Student: The target is a putative O-methyltransferase from Halobacteroidaceae.

Target sequence: MANQDLKPGERLDKLLIDDLELIQDPKHFCFSLDAVLLANFVNPKKKDRVLDLGTGTGVIPHLTQAKYDLQEVWGIDIQQEVIDMAQRSAKYNKLEDKLNFTEIDLKEALEFFGSESFDYIISNPPYMKVGSGKVSPKKEVAIARYELECKLEDIVKVSNQLVKYGGKVAYIHRAKRLAELLALMKDYNLTPKRMRLIHSSKDSKAKLVLVEAVKGGGSGLEIKDPVIVYNKKGNYTTEIENMYHPERD

Starting minibinder: MSKSLDELLDEFEFFLRNGFNFEELEQFFEEMKQFFREAKKFHDGHSDFDFDDDLDYLFLNFRFAYEFFGPEGAAEWLRSRLERMEDRLQ

In silico complex, binder last:
């Protein structure tokens, strides 16, 4: 069944929870440690209406649905191919009644969903910096540069538009952009409330950061203990192992 | 004169067939950093590209890819990302 439903170049990959399996394409591979870290960092309630911005192949919606027993999760992405994979994965896992995937440009999300319609918004934004190049007059170059111009600000702006007052937003991003992220969140009335830094090893610089904010929240940011991925032998630390092999629900 | 990205990746895939080795992974990523640093010197870009940071991110995630997708899947994952990084030098 599973291999017969795959398109050329696709593979079926196991998630870490509930024996879920997702359709992936190595060329559009979206499943990474980032998704696992973010899914384990967020704290949505079972009845929350949750949105994943830039969902790709739907890894985060599947993980969070399983971990928190969520009843309504949405994932959007501009890429039709990855949304198709996410939709087929939800069907394969018999989660079509809980997981909703739609091909939508981030900039059109407000019109589609309406303002302040989500309790919790999650995103693993793209990490690419905009280079020094100009947008070419040629159409094909403009399309290729669209991902370079999907700015962190656009994600934060849409999060503010779509999350309820008092609702939550959570991101994982490159640690080197933390100051920019915090400034953007402040500018868009998303008050950071908790964060964790992620290091490859105890002695290395932070590479990623997890941040959760509350729309209209009061000041006060709690900086949690860092996540260390690898021990000195190059094996996963106990905390990372527990994320891969969570205790049963 | 230097090895091409394909040659470096072919050598790395050979090592992966013998199982995961963290020290070899570290050595390979240091070779990759050297490769991109040298390639960057010969391009017109003054460079907003921080290939070291990008490679550190791939390093952070490589064990995940290896354990989840197996040696061949992880090699394929890495090849696609490094080829895209090389393409940015054009």
């Amino acid at each position: 069944m599973a291999n017969q439903d795959l398109k050329p170049g696709e593979r079926l990959d196991k998630l870490l929870i509930d024996d879920l399996e997702l359709i992936q394409d190595p060329k559009h591979f979206c499943f990474s440690l980032d998704a696992v870290l973010l899914a384990n960092f967020v704290n949505p309630k079972k009845k929350d209406r949750v949105l994943d911005l830039g969902t790709g192949t739907g890894v985060i919606p599947h993980l969070t649905q399983a971990k928190y027993d969520l009843q309504e999760v949405w994932g959007i992405d501009i890429q039709q191919e990855v949304i198709d994979m996410a939709q087929r994965s939800a069907k394969y896992n018999k989660l079509e009644d809980k997981l909703n995937f739609t091909e939508i440009d981030l900039k059109e999300a407000l019109e589609f969903f309406g303002s302040e319609s989500f309790d919790y918004i999650i995103s693993n934004p793209p990490y690419m910096k905009v280079g020094s190049g100009k947008v070419s007059p040629k159409k094909e170059v403009a399309i290729a540069r669209y991902e370079l111009e999907c700015k962190l600000e656009d994600i934060v702006k849409v999060s503010n538009q779509l999350v309820k007052y008092g609702g939550k937003v959570a991101y994982i991003h490159r640690a080197k952009r933390l100051a920019e992220l915090l400034a953007l969140m402040k500018d868009y009335n998303l008050t950071p409330k908790r964060m964790r830094l992620i290091h490859s090893s105890k002695d290395s610089k932070a590479k990623l950061v997890l941040v959760e904010a509350v729309k209209g929240g009061g000041s006060g940011l709690e900086i949690k203990d860092p996540v260390i991925v690898y021990n000195k032998k190059g094996n996963y630390t106990t905390e990372i192992e527990n994320m891969y092999h969570p205790e049963r629900d | 004169m230097s090895k091409s990205l394909d040659e470096l990746l072919d050598e790395f895939e050979f090592f992966l067939r013998n199982g995961f080795n963290f020290e070899e992974l570290e050595q390979f990523f240091e070779e990759m950093k050297q490769f991109f640093r040298e390639a960057k010197k010969f391009h017109d870009g003054h460079s907003d590209f921080d290939f070291d940071d990008d490679l550190d991110y791939l390093f952070l995630n490589f064990r995940f890819a290896y354990e989840f997708f197996g040696p061949e899947g992880a090699a394929e994952w890495l090849r696609s990302r490094l080829e895209r990084m090389e393409d940015r030098l054009q």

All structures and binding effects here are computed predictions, not measurements.

The first step is Arg63Asp. The binder's arginine lies against target Tyr230 and Tyr236 and hydrogen-bonds to Asn235 and the Gly234 backbone. What happens?

Tutor: The modelled interaction gets much weaker, and no reliable placement of the binder emerges. Aspartate probably lacks both the reach and the hydrogen-bond donors this target loop calls for. The starting design remains the template, the best so far, on which each swap is made.

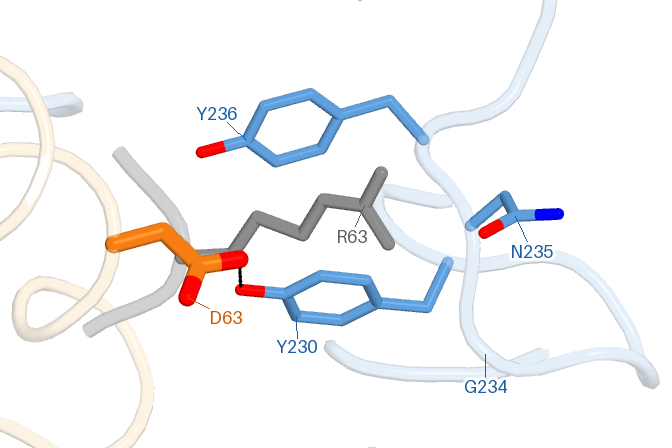
Arg63Asp beside target Tyr230, Gly234, Asn235 and Tyr236, with the old side chain gray, the new one orange and target residues blue. Here and below, any dashes link polar atoms that lie close in one sampled model; the text counts only contacts that most of the models share.

Student: What about Asp53Asn? The aspartate forms salt bridges with target Arg174 and Lys176.

Tutor: That weakens the modelled interaction. Asparagine still touches target Lys176, but both bridges disappear. Since the two side chains are similar in size, the negative charge is probably what matters beside this basic patch.

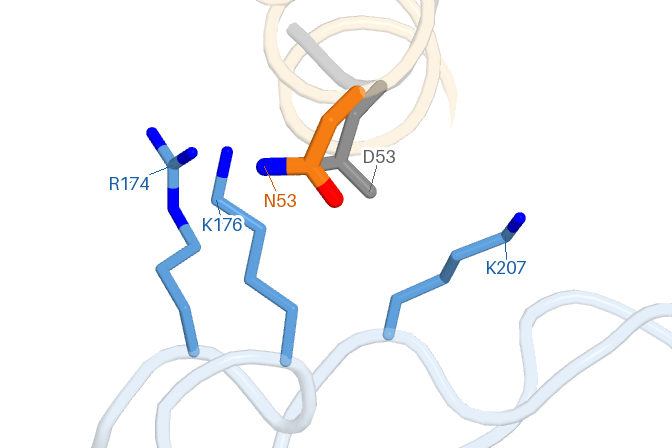
Asp53Asn near target Arg174, Lys176 and Lys207.

Student: Asp53Gln+Asn61Tyr changes that same aspartate, plus an asparagine that hydrogen-bonds to target Asp34 and the Leu33 backbone. How does it fare?

Tutor: The modelled interaction becomes far weaker, with no dependable bound arrangement to inspect. Glutamine removes the charge, and tyrosine may be too bulky for asparagine's polar site, but their effects cannot be separated.

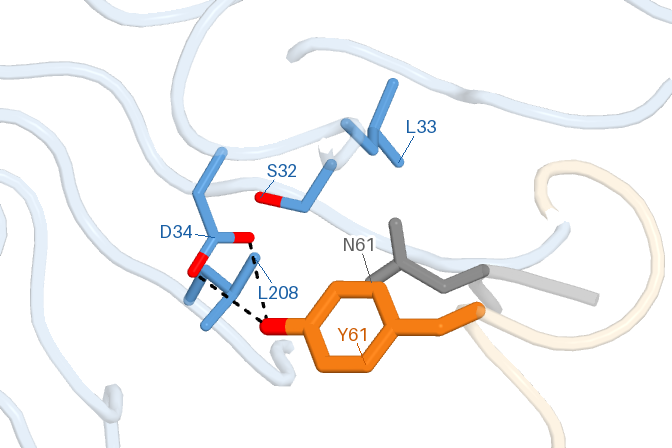
Asn61Tyr with target Ser32, Leu33, Asp34 and Leu208.

Student: Next is Phe68His. The phenylalanine rests against target Asp13, Lys14, Leu15 and Phe31.

Tutor: The modelled interaction gets stronger, so His68 enters the template. It keeps contact with target Phe31, reaches Leu16 and hydrogen-bonds to the Lys14 backbone. Binder Asp53 also gains a salt bridge to target Lys207. A ring that can hydrogen-bond may suit this partly polar surface.

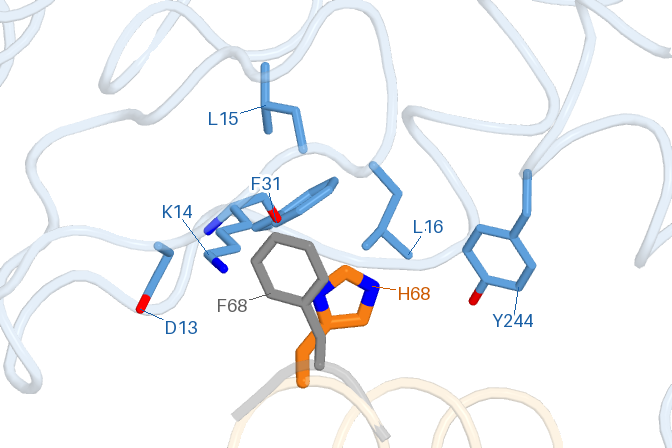
Phe68His among target Asp13, Lys14, Leu16 and Phe31.

Student: And Tyr57Ile+Ser80Tyr? The tyrosine at 57 hydrogen-bonds to target Asp34 and touches Tyr127, Arg174 and Leu208, while the serine has no steady partner.

Tutor: The modelled interaction is about the same, and the template stays. Ile57 loses the hydrogen bond but contacts target Tyr127, Lys207 and Leu208, and binder Tyr80 meets target Lys27 and His28. A gain could be offsetting a loss, or both swaps could be neutral.

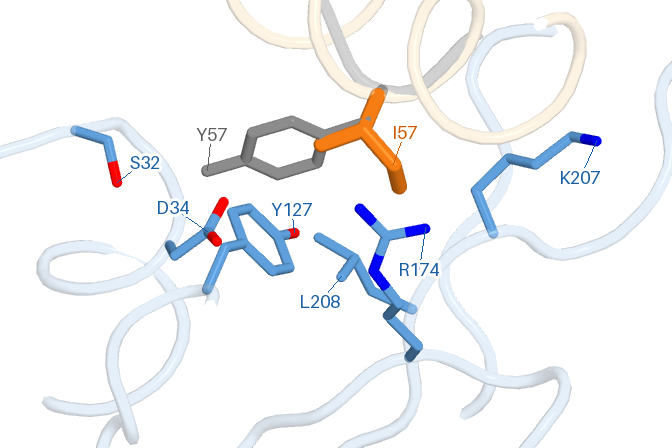
Tyr57Ile beside target Asp34, Tyr127, Arg174, Lys207 and Leu208.

Student: Ser80Tyr+Gln90Asn pairs that serine swap with one at the binder's end, also without lasting target contact. Does anything change?

Tutor: The modelled interaction holds roughly level, so neither is kept. Tyr80 touches target Lys27, Asn90 stays free, and binder His68 loses its hydrogen bond. The added ring seems to offer little overall.

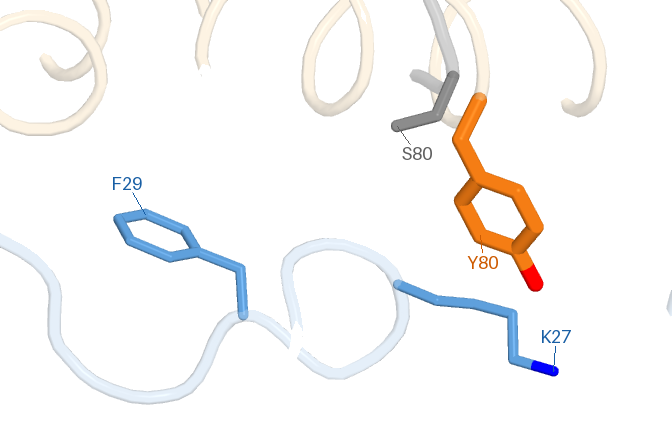
Ser80Tyr near target Lys27 and Phe29.

Student: What does Asp48Gly do? This aspartate sits in a binder loop with no consistent target contact.

Tutor: It leaves the modelled interaction essentially unchanged and is not carried forward. Glycine finds no partner either, suggesting that this side chain matters little to the interface.

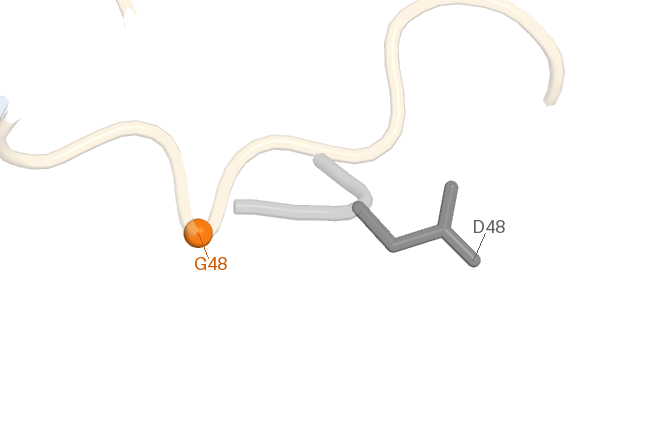
Asp48Gly, with the old binder laid onto the new pose and no target residue close enough to draw.

Student: Now Asp54Pro+Leu60Ile, both in the binder's third helix. The aspartate pairs with target Arg174. The leucine nestles among target Ser200, Lys207, Leu208 and Val229, and its backbone hydrogen-bonds to Tyr230.

Tutor: Here the modelled interaction is much weaker. Pro54 loses the salt bridge, and Ile60 no longer touches target Lys207 or Leu208. Proline may also disturb the helix, and isoleucine's earlier branching may fit poorly, though neither swap can be blamed alone.

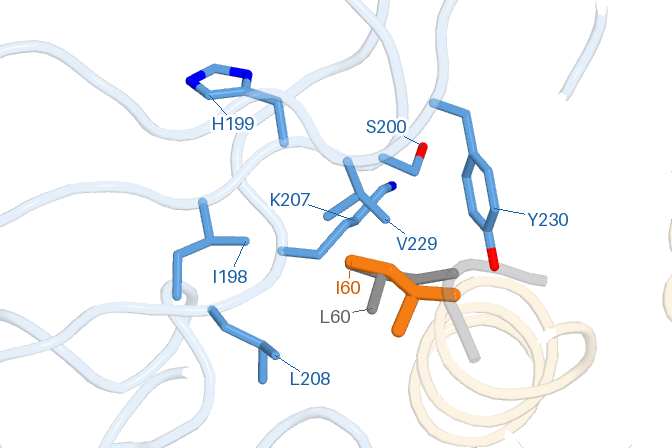
Leu60Ile among target Ser200, Lys207, Leu208, Val229 and Tyr230.

Student: How about Phe22Leu+Phe64Tyr? Binder Phe22 touches target Tyr230 and Gly234. Binder Phe64 sits among target Phe31, Ser32, Leu33, Val36 and Tyr244.

Tutor: The modelled interaction gets weaker. Leu22 keeps the same partners, whereas Tyr64 loses target Val36. An added hydroxyl may be unwelcome in that largely nonpolar pocket, although the smaller residue at 22 could contribute.

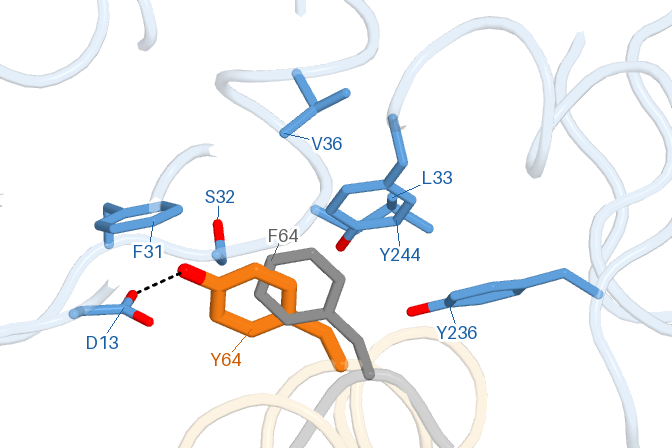
Phe64Tyr with target Phe31, Ser32, Leu33, Val36 and Tyr244.

Student: Arg88Leu replaces a residue in the binder's fourth helix that only grazes target Met128. What follows?

Tutor: There is little change in the modelled interaction, and the template stands. The binder shifts, and Leu88 meets target Met128, Ala142, Ile143 and Tyr146. Meanwhile, binder His68 loses its links to target Lys14 and Leu16, which may cancel any benefit from the nonpolar contacts.

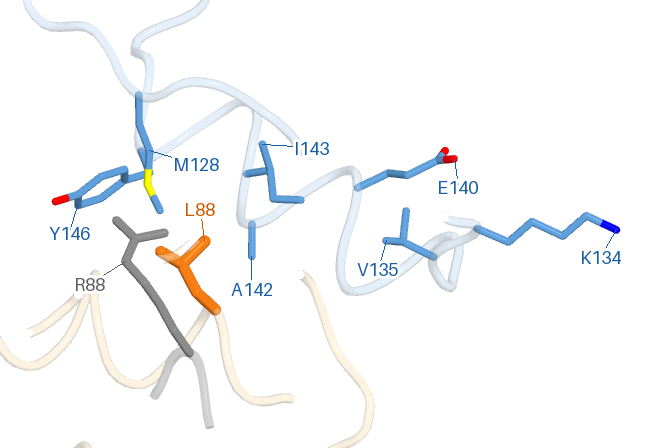
Arg88Leu near target Met128, Ala142, Ile143 and Tyr146.

Student: And Phe20Trp+Leu60Phe? Binder Phe20 just brushes target Gly234, and the leucine occupies that site by target Lys207, Leu208 and Val229.

Tutor: The pair makes the modelled interaction far weaker. Trp20 has no steady contact, Phe60 trades target Lys207 for Leu33, and binder Asp53 loses its bridge to that lysine. Crowding at 60 is plausible, but the contacts do not explain so large a drop.

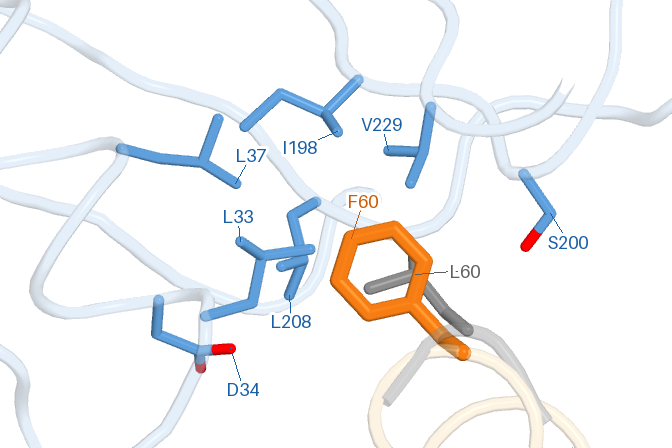
Leu60Phe among target Leu33, Ser200, Leu208 and Val229.

Student: Leu60Arg+Phe64Leu changes the same leucine, along with the ring lying between target Phe31, Leu33, Val36 and Tyr244. What is the result?

Tutor: A much weaker modelled interaction. The binder moves, and Arg60 forms a salt bridge with target Asp34, while binder Tyr57 loses its hydrogen bond to that residue. Leu64 lets go of target Leu33 and Val36. The new charge pair apparently cannot make up for disrupted nonpolar packing.

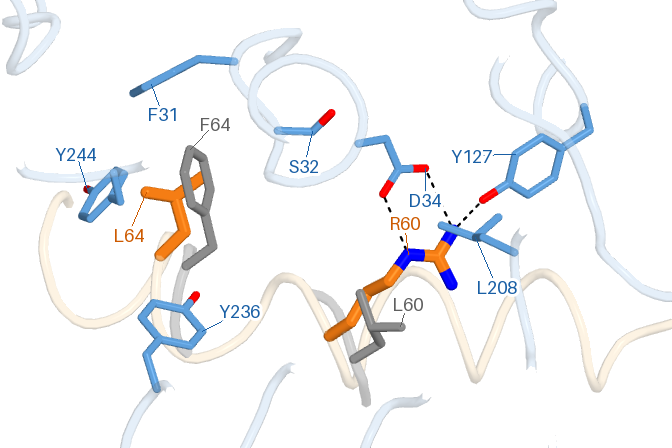
Leu60Arg+Phe64Leu with target Phe31, Asp34, Tyr127, Leu208 and Tyr244.

Student: Next comes Glu76Ile+Arg88Val, in the fourth helix. The glutamate makes only glancing contact with target Pro26, as the arginine does with target Met128.

Tutor: The modelled interaction grows stronger, and both swaps join His68 in the template. Ile76 lies against target Lys27, while Val88 just skims target Ala142. The binder resettles, its Phe69 reaching target Gln24 and Pro26 and its Asp50 pairing with target Lys176. The benefit may come from this new seating, and neither swap can claim it alone.

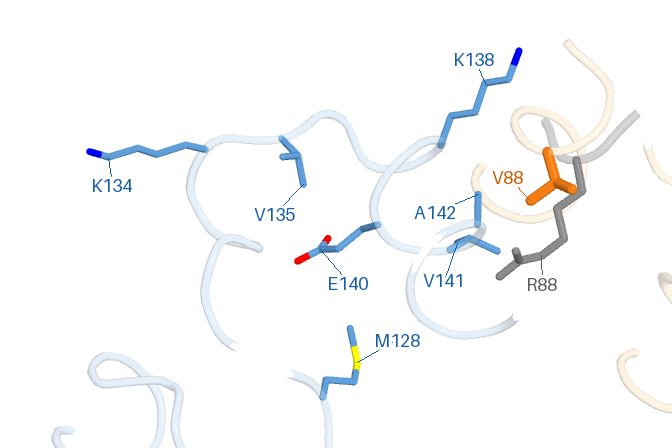
Arg88Val near target Met128, Lys138 and Ala142.

Student: What about Phe69Ser+Arg84Glu? The phenylalanine touches target Arg11, Asp13, Gln24, Pro26 and Cys30, and the arginine hydrogen-bonds to the backbone of target Lys27.

Tutor: Against the new template, the modelled interaction is weaker. Ser69 scarcely reaches target Arg11 and Cys30, and Glu84 meets target Tyr146 instead of Lys27. Binder Ser80 and Arg81 also lose their hydrogen bonds to the target backbone. Both swaps could be loosening the hold on the loop around target Pro26.

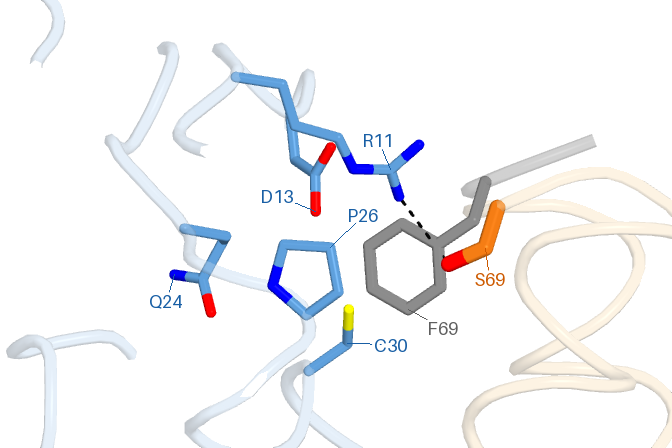
Phe69Ser beside target Arg11, Asp13, Gln24, Pro26 and Cys30.

Student: Does Pro71Ala matter? This fourth-helix proline has no stable target contact.

Tutor: The modelled interaction stays much as it is, so the template keeps proline. Alanine also makes no steady contact, which probably explains the indifference.

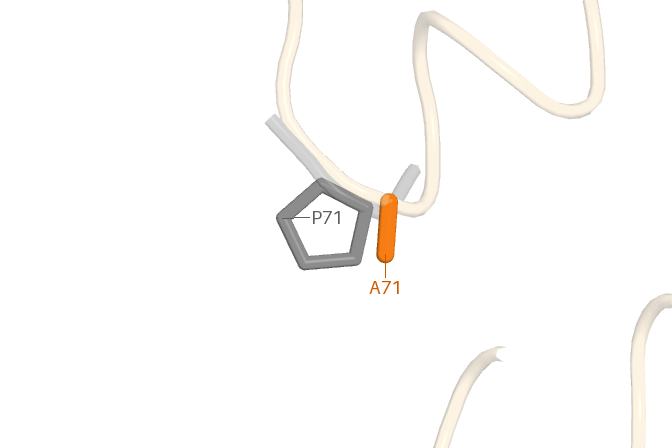
Pro71Ala, with no target residue near enough to draw.

Student: And His68Tyr+Asp87Asn? The histidine now touches target Phe31 and hydrogen-bonds to Tyr244, while the aspartate has no regular partner.

Tutor: The modelled interaction gets weaker. Tyr68 adds contacts with target Asp13, Lys14 and Leu16 but loses the hydrogen bond to Tyr244, and Asn87 only brushes target Ala142. Histidine's smaller ring may fit better, though the contacts do not settle it and the other swap could play a part.

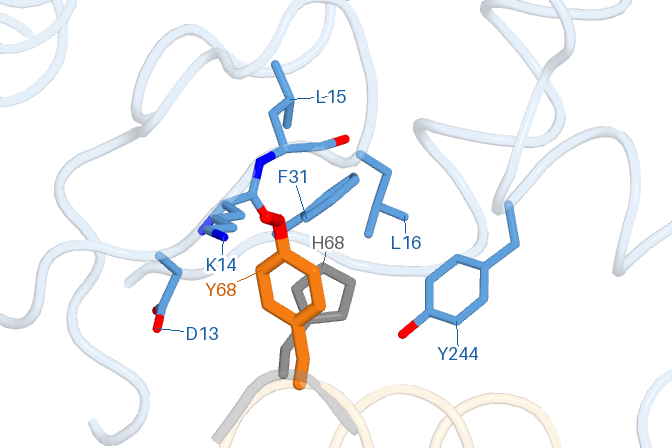
His68Tyr among target Asp13, Lys14, Leu16, Phe31 and Tyr244.

Student: Which design comes out best overall?

Tutor: The one carrying Phe68His+Glu76Ile+Arg88Val, whose modelled interaction is much stronger than the starting design's.

Final sequence: MSKSLDELLDEFEFFLRNGFNFEELEQFFEEMKQFFREAKKFHDGHSDFDFDDDLDYLFLNFRFAYEHFGPEGAAIWLRSRLERMEDVLQ

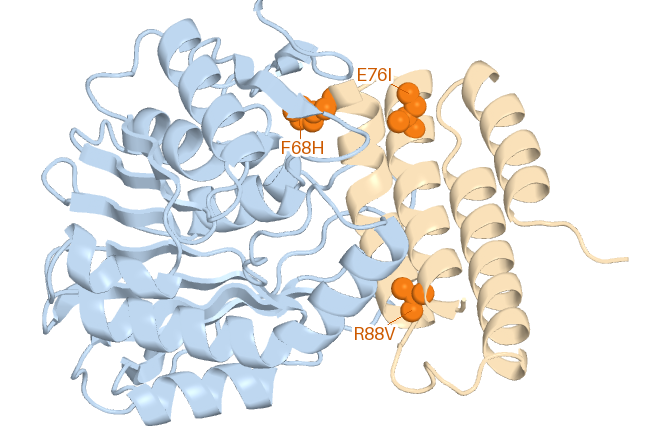
The final complex, with the target pale blue, the binder pale orange and the side chains from Phe68His+Glu76Ile+Arg88Val as orange spheres.

Student: So what does this target want from a binder?

Tutor: The predictions favor an interface carried by the binder's third helix. At one end, negative charge faces target Arg174, Lys176 and Lys207, with the clearest evidence for binder Asp53, supported by Asp50, Asp54 and Asp56. In the middle, they favor Arg63 reaching the target loop from Tyr230 to Tyr236. Paired swaps also point to leucine at 60 and phenylalanine at 64 for the nonpolar sites, and compact, polar Asn61 beside target Asp34.

Farther along, the predictions favor a small polar ring at binder position 68 and probably a broad nonpolar one at 69. On the fourth helix, Ile76 and Val88 help as a pair, while Ser80, Arg81 and Arg84 hydrogen-bond to the target backbone.

They argue against neutralizing 53 or putting aspartate at 63 and, less directly, against proline at 54 or reshaping 60, 61, 64 and 69. Swaps at 48 and 71, away from the target, change little, and extra contacts alone do not ensure stronger predicted binding.